Designing a nanobody against a Psychroflexus porin family protein

The target is a porin family protein from Psychroflexus, possibly a single domain of it: MKYTTALVIIFLTFLSPGTIAQEQNSTLEYGAKFGLSISEFKGAENLKSLRSTFTAGLISEYSLTEKYALQLELLYSRQGSTNRGNEQGSYFEDSVNLNYFNLPILGKYYINKGLAFELGPQFGYLVNATYESKQAENSNKINVDDDFEKLDMSISAGISYKTDWGFLVGARYSLGLNNINDGFNFESSNLNNAVFQLYFGYLIK

The starting nanobody, numbered sequentially along its chain, is: QVQLQESGGGLVQPGGSLRLSCAASGTNFRYNRLGWYRQAPGKERELVASINFQGFPLYAESVEGRFTISRDNVKNTLYLQMNSLKPEDTAMYYCRDNNRKSWGQGTQVTVSS

The predicted pose of the binder on its target:
């Protein structure tokens, strides 16, 4: 609780317009980001089905040199896995839905003026978890928060292109490093998030 | 290791009843979609009934009204109550955990006069 509040205050202070509105030669850019994600779990055969999800949030980039930058993001991210199939003409869809606040802290290396490689840690905090089953006319959803760890630690790598007018597009893969299973799946002791995202955003100076 | 063990099969006369059980070890059924399948000689394995994590069942048309699938998540056990059995119900019956894509060894049900 305390460290979550401190992180939000620090992030909001960093994004304050009054702190960066001084010269045309700004080294700080900030804005918003939206991404389409494909997520799954690693380490469990019964949870490898891909789930189409999304992420959205705030993004900031601080240029250190012409080629190196530091990027900080605060994202709401829906992740998880969906098991789907057909039982003699009756289609079913069983989904694990994990909602996170994610804090990527990325180093960026600009290969050229707009194209960059990104790499760094991502810290996630589980907001809630649900398990939902759909088949025929029935849809059931339950809370499974207690079956998952609160913290998710990942490494993220990707590539992005930023235009001169501030439009950003990119692809990113994030792989969880810690086991998030806390009673949901007893067959596998290791359950790790894996997320591929295609994202776009807009940054102002 | 996940293992599924069926029991309760046997020989029964037409119109009779049997109750199949499937016990799991090395896993927890709690959130899994489970099912009973059957395979008669010379035929493909077919779904008999399935049940989701909250107990909502789906039945094949050939058994609806006669068979009842149920689950006990505390005992980690899947059941199939088979009533009004017909000779056409003769088959090897298999338990399946659809999430793990795993099968039990099967239990024989024979309906014969």
């Amino acid at each position: 609780m305390k460290y979550t509040t401190a992180l939000v205050i620090i992030f909001l202070t960093f994004l304050s317009p009054g702190t960066i509105a001084q010269e045309q030669n700004s080294t700080l850019e900030y804005g918003a980001k939206f991404g389409l994600s494909i997520s799954e779990f690693k380490g469990a055969e019964n949870l490898k089905s891909l789930r189409s999800t999304f992420t959205a949030g705030l993004i900031s980039e601080y240029s250190l040199t012409e080629k190196y930058a530091l990027q900080l993001e605060l994202l709401y991210s829906r992740q998880g896995s969906t098991n789907r199939g057909n039982e003699q003409g009756s289609y079913f869809e069983d989904s694990v839905n994990l909602n996170y606040f994610n804090l990527p802290i990325l180093g960026k290396y600009y290969i050229n003026k707009g194209l960059a490689f990104e790499l760094g840690p991502q810290f996630g905090y589980l907001v809630n978890a649900t398990y939902e089953s759909k088949q025929a006319e029935n849809s059931n959803k339950i809370n499974v928060d207690d079956d998952f760890e609160k913290l998710d630690m990942s490494i993220s790598a990707g590539i992005s292109y930023k235009t001169d007018w501030g439009f950003l597009v990119g692809a990113r893969y994030s792989l969880g490093l810690n086991n998030i299973n806390d009673g949901f799946n007893f067959e596998s002791s290791n359950l790790n998030n894996a997320v591929f995202q295609l994202y776009f955003g807009y940054l102002i100076k | 290791q996940v293992q599924l063990q069926e029991s309760g099969g046997g020989l029964v006369q037409p119109g009779g009843s049997l109750r199949l059980s499937c016990a799991a070890s090395g896993t927890n059924f709690r959130y899994n979609r489970l099912g009973w399948y059957r395979q008669a000689p010379g035929k493909e394995r077919e779904l008999v009934a399935s049940i989701n994590f909250q107990g909502f069942p789906l039945y094949a048309e050939s058994v609806e009204g006669r068979f009842t699938i149920s689950r006990d998540n505390v005992k980690n056990t899947l059941y199939l109550q088979m009533n009004s059995l017909k000779p056409e119900d003769t088959a090897m019956y298999y338990c399946r955990d659809n999430n793990r894509k795993s099968w039990g060894q099967g239990t024989q049900v024979t309906v014969s006069s």

Every structure and effect described here is a prediction; none comes from a binding experiment.

What happens if the nanobody takes Asn98→Phe? This CDR3 asparagine only grazes the target's Asn83, Glu87 and Phe92. The design is predicted to bind worse than the start. The new ring rests against Phe92 and its backbone hydrogen-bonds to Asn83, but the binder's Arg33 and Ser50 lose their bonds to the target's Glu87, probably the greater cost.

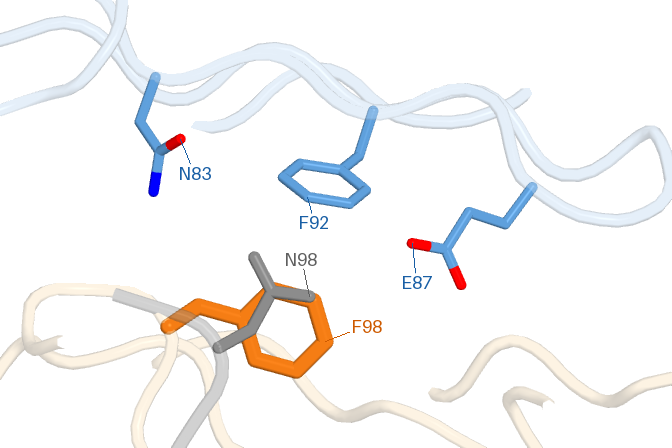
Asn98→Phe beside the target's Asn83, Glu87 and Phe92, with the old side chain gray, the new one orange and target residues blue. In every panel, a dashed line is a polar contact in that particular model; the text goes by what most predictions agree on, which may be fewer bonds.

How does Gln54→Tyr/Leu58→Phe fare in CDR2? Gln54 lies against the target's Asn140, while Leu58 skims its Glu87, Ser90 and Gln135. This design also scores below the start. The pose shifts: Phe58 meets Gln135, and Tyr54 reaches the target's Tyr131, Val144, Phe184 and Asp147. The binder's Arg30 loses its salt bridge to Asp147, so the new contacts may come at CDR1's expense.

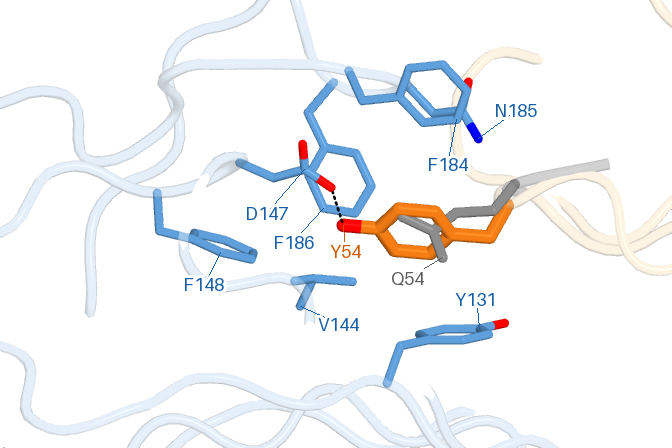
Gln54→Tyr near the target's Tyr131, Val144, Asp147 and Phe184, with the old binder laid onto the new pose.

What about Arg100→Val? This CDR3 arginine touches the target's Asn46, hydrogen-bonds to Asn185 and forms a salt bridge with Glu187. Predicted binding is far worse than for the start, and no reliable pose emerges. Valine presumably lacks the reach and charge that these polar loops call for.

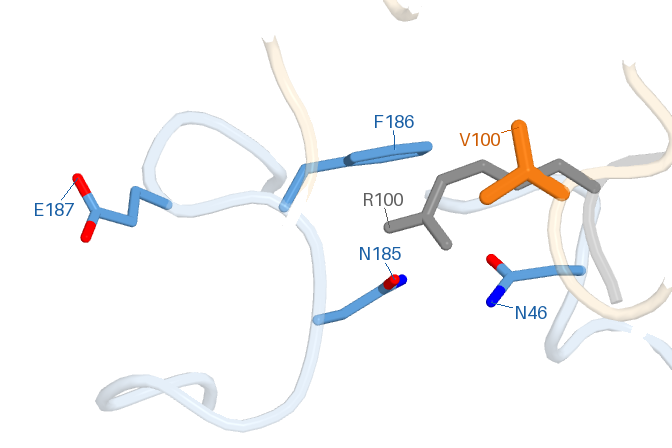
Arg100→Val beside the target's Asn46, Asn185 and Glu187.

And Gly26→Lys/Arg100→Gly? Gly26, in CDR1, sits at the fringe of the target's Glu187, the arginine's salt-bridge partner. The pair scores below the start. Lys26 only brushes the target's Phe186, and Gly100 its Asn46. Losing the arginine is again a likely cause, though the substitutions cannot be separated.

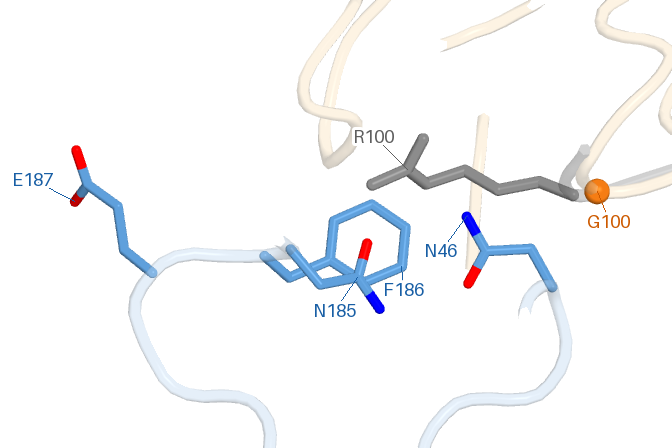
Arg100→Gly beside the target's Asn46, Asn185 and Glu187.

What does Gln54→Tyr do alone, replacing the glutamine that meets the target's Asn140? It is predicted to bind far worse than the start, with no dependable pose. Given the earlier shift, the ring may be hard to fit into the original arrangement.

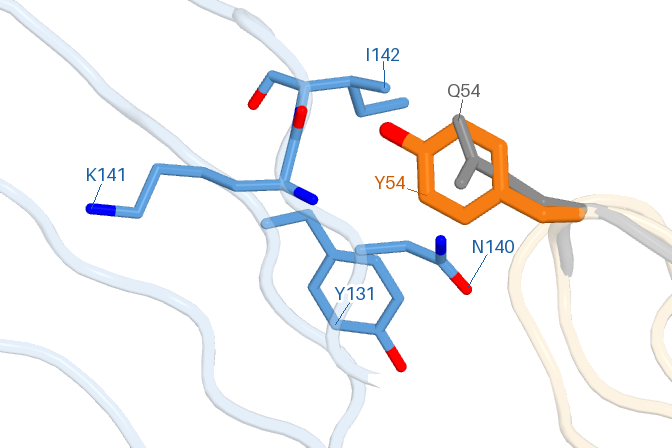
Gln54→Tyr near the target's Tyr131, Asn140 and Ile142, with the variant laid onto the earlier pose.

Where does Ser50→Ile lead? This CDR2 serine hydrogen-bonds to the target's Glu87. The design falls below the start. Isoleucine still touches Glu87, but a hydrocarbon cannot hydrogen-bond to a carboxylate, which probably explains the drop.

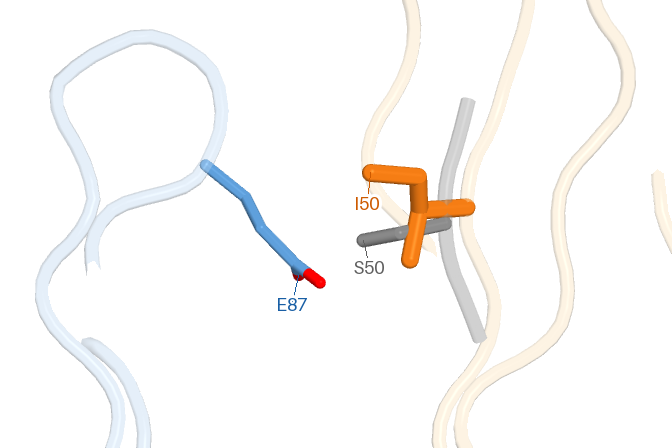
Ser50→Ile beside the target's Glu87.

What of Asn52→Ala/Leu58→Phe? Asn52, in CDR2, hydrogen-bonds to the target's Ser133 and Asn140, and Leu58 has only its glancing contacts. This design is predicted to bind better than the start and becomes the best design so far. Ala52 gives up the hydrogen bonds, Phe58 settles against the target's Ser90 and Gln135, and the binder's Phe56 gains contact with the target's Ser133 and Ser139. CDR2 may fit these strands more closely, but neither substitution can take the credit alone. Both are carried forward.

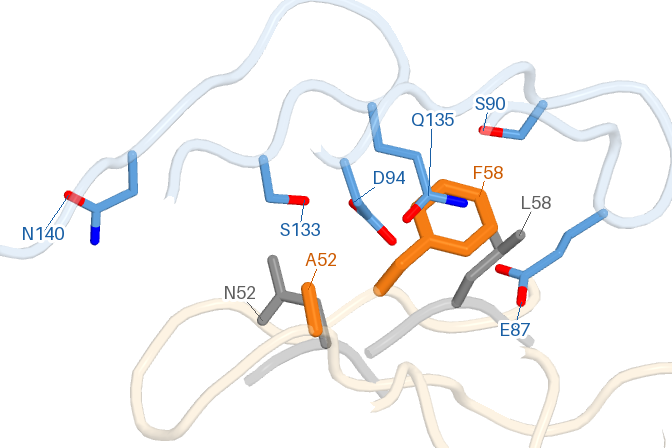
Asn52→Ala/Leu58→Phe among the target's Ser90, Ser133, Gln135 and Asn140.

How much does Arg33→Lys matter? This CDR1 arginine forms salt bridges with the target's Glu87 and Asp94, lies against Phe92 and hydrogen-bonds to Ser133 and Gln135. The design scores far below the best so far and has no convincing pose. Lysine keeps the charge, but its amine probably cannot serve all the partners of arginine's broad guanidinium group.

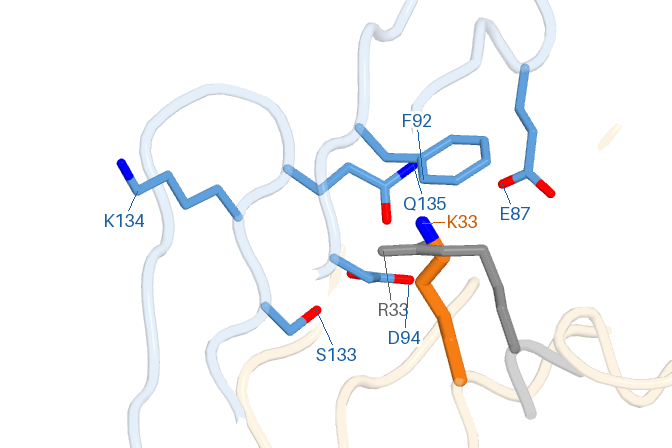
Arg33→Lys among the target's Glu87, Phe92, Asp94, Ser133 and Gln135.

Suppose we make Arg33→Lys/Gln54→Tyr? Arg33 holds that same network, while Gln54 now has no lasting target contact. Binding is predicted to be far worse than for the best design so far. In a shifted pose, Lys33 keeps only the target's Phe92 and Asp94. Tyr54 reaches the target's Tyr131, Val144 and Asp147, while the binder's Tyr31 loses Tyr131 and Val144, suggesting that the binder's tyrosines compete for one patch.

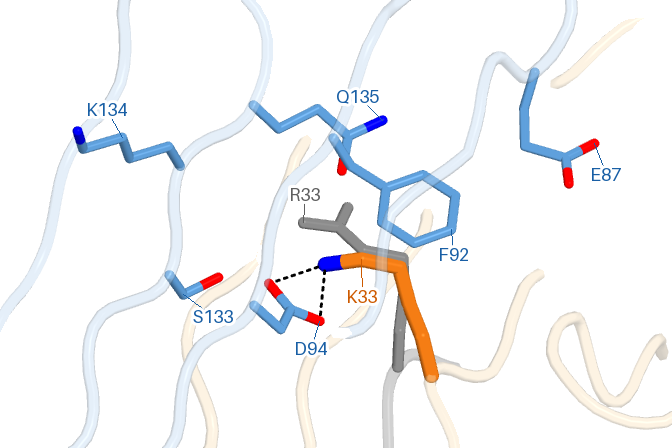
Arg33→Lys among the target's Glu87, Phe92, Asp94, Ser133 and Gln135.

What does Arg30→Lys do? This CDR1 arginine makes a salt bridge with Asp147, in a target helix, and hydrogen-bonds to the backbone of the target's Gly183. The design scores about level with the best so far, and Arg30 stays. Lysine loses the backbone bond but keeps the salt bridge, so charge seems sufficient here.

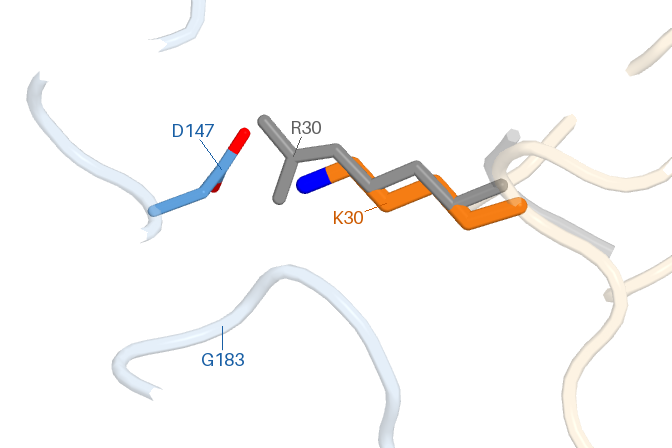
Arg30→Lys beside the target's Asp147 and Gly183.

How about Arg33→Lys/Asn98→Phe? Both original residues touch the target's Phe92, with Arg33 also bridging Glu87 and Asp94. The combination lands far below the best design so far, without a trustworthy pose. The lysine alone did likewise, so it could account for this result.

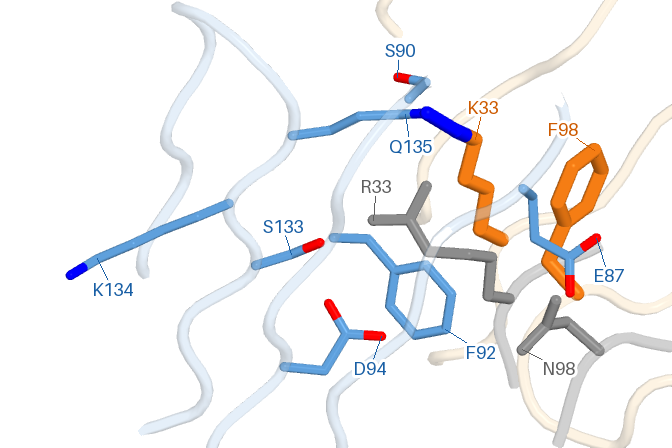
Arg33→Lys/Asn98→Phe around the target's Glu87, Phe92 and Asp94.

What follows from Phe56→Tyr? This CDR2 ring lies against the target's Ser133, Asn138, Ser139 and Asn140. The design is predicted to bind better than the best so far, and Tyr56 is carried forward. It retains only Asn138, while the binder's Thr27 gains the target's Glu187 and Arg30 gains its Asn46 and Phe184. A hydroxyl may suit these polar surroundings, but it makes no hydrogen bond to the target, and the contacts do not clearly explain the gain.

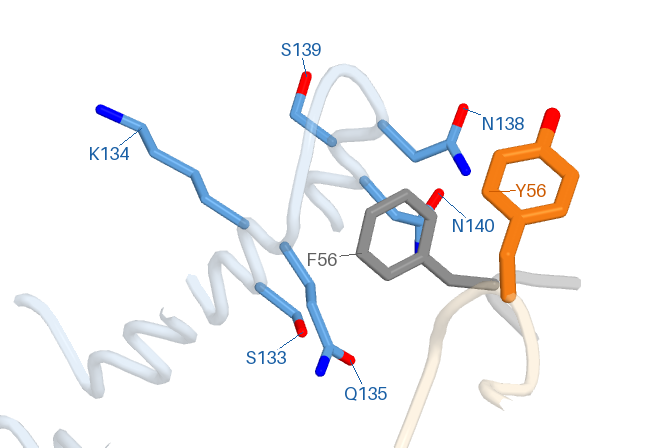
Phe56→Tyr beside the target's Ser133, Asn138, Ser139 and Asn140.

What would Thr27→Trp bring to CDR1? The threonine touches and hydrogen-bonds to the target's Glu187. This design scores far below the best so far. Tryptophan finds no stable contact, and the binder's Arg30 lets go of the target's Asn46 and Phe184. The bulky ring probably unsettles CDR1 against these loops.

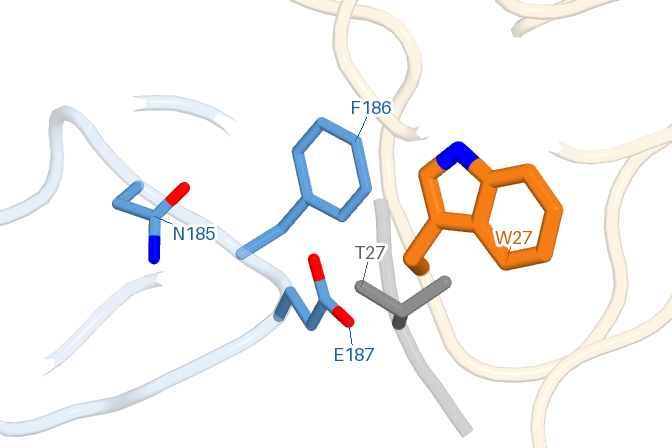
Thr27→Trp beside the target's Asn185, Phe186 and Glu187.

And Asn32→Ser? This CDR1 asparagine presses against the target's Asn46 and hydrogen-bonds to it. The design scores above the best so far and takes its place. Serine keeps a hydrogen bond to Asn46, and the binder's Arg100 now forms one too, perhaps because the smaller side chain leaves room.

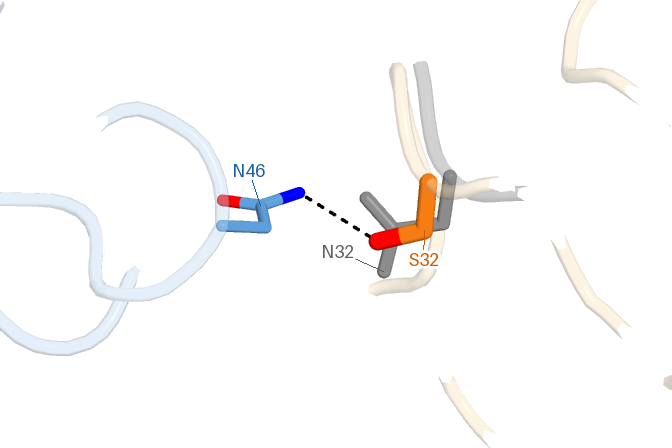
Asn32→Ser beside the target's Asn46.

How does Asn98→Lys turn out? The asparagine now hydrogen-bonds to the target's Asn83. The design is predicted to bind far worse than the best so far. Lysine gains a salt bridge to the target's Glu87, but the binder's Val2, Asn28 and Arg30 lose contacts with the target's Glu187, Asn185 and Asn46, respectively. As with phenylalanine, a larger residue here seems to disturb contacts elsewhere.

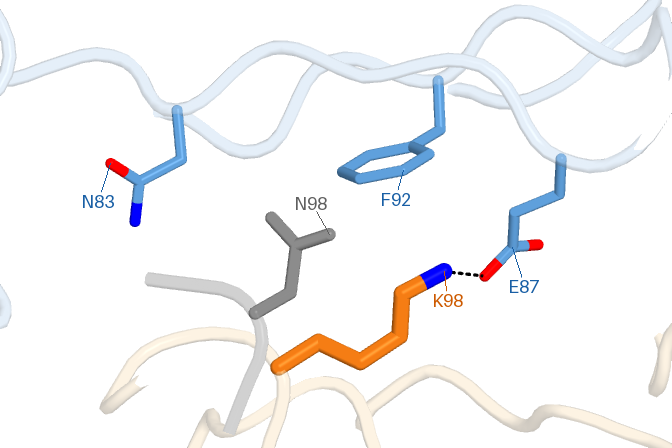
Asn98→Lys beside the target's Asn83, Glu87 and Phe92.

What does Arg33→Tyr make of the arginine's site among the target's Glu87, Phe92, Asp94, Ser133 and Gln135? It scores far below the best design so far. The nanobody adopts a different pose, with Tyr33 against the target's Phe186. A neutral ring presumably cannot hold the acidic site.

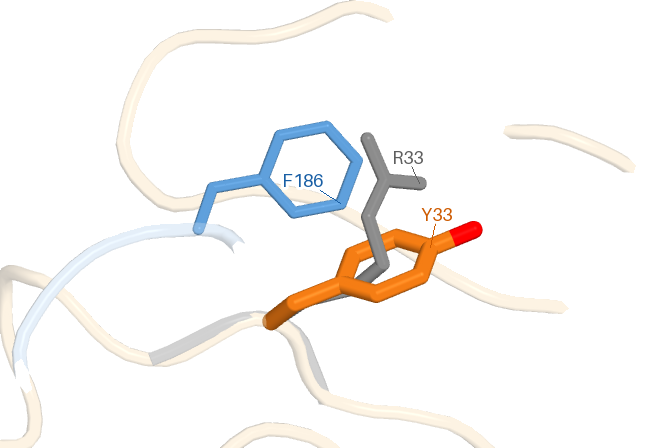
Arg33→Tyr beside the target's Phe186, with the old binder laid onto the new pose.

The best design overall carries Asn32→Ser/Asn52→Ala/Phe56→Tyr/Leu58→Phe. It has a confidently modelled interface and is predicted to bind far better than the start: QVQLQESGGGLVQPGGSLRLSCAASGTNFRYSRLGWYRQAPGKERELVASIAFQGYPFYAESVEGRFTISRDNVKNTLYLQMNSLKPEDTAMYYCRDNNRKSWGQGTQVTVSS

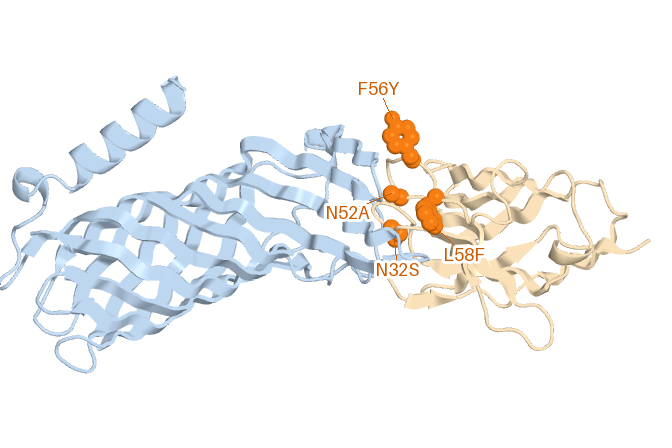
The final complex, with the target pale blue, the binder pale orange and side chains that differ from the start as orange spheres.

So what does this target want from a binder? The predictions favor positive charges facing its acidic residues: arginine specifically at binder position 33 for Glu87 and Asp94, arginine at 100 for Glu187, and arginine or lysine at 30 for Asp147. They favor compact polar side chains nearby, with the binder's Thr27 by the target's Glu187, Ser32 by Asn46, Ser50 by Glu87 and Asn98 by Asn83.

Among aromatic residues, the binder's Tyr31, never varied, occupies the target's patch of Leu47, Val96, Tyr131 and Phe148. In CDR2, the predictions favor Tyr56, and Phe58 together with Ala52. They argue against replacing Arg33 or Arg100, tyrosine at 54, tryptophan at 27, isoleucine at 50 and larger residues at 98. A new contact tends to be a poor trade when it disturbs the polar network already in place.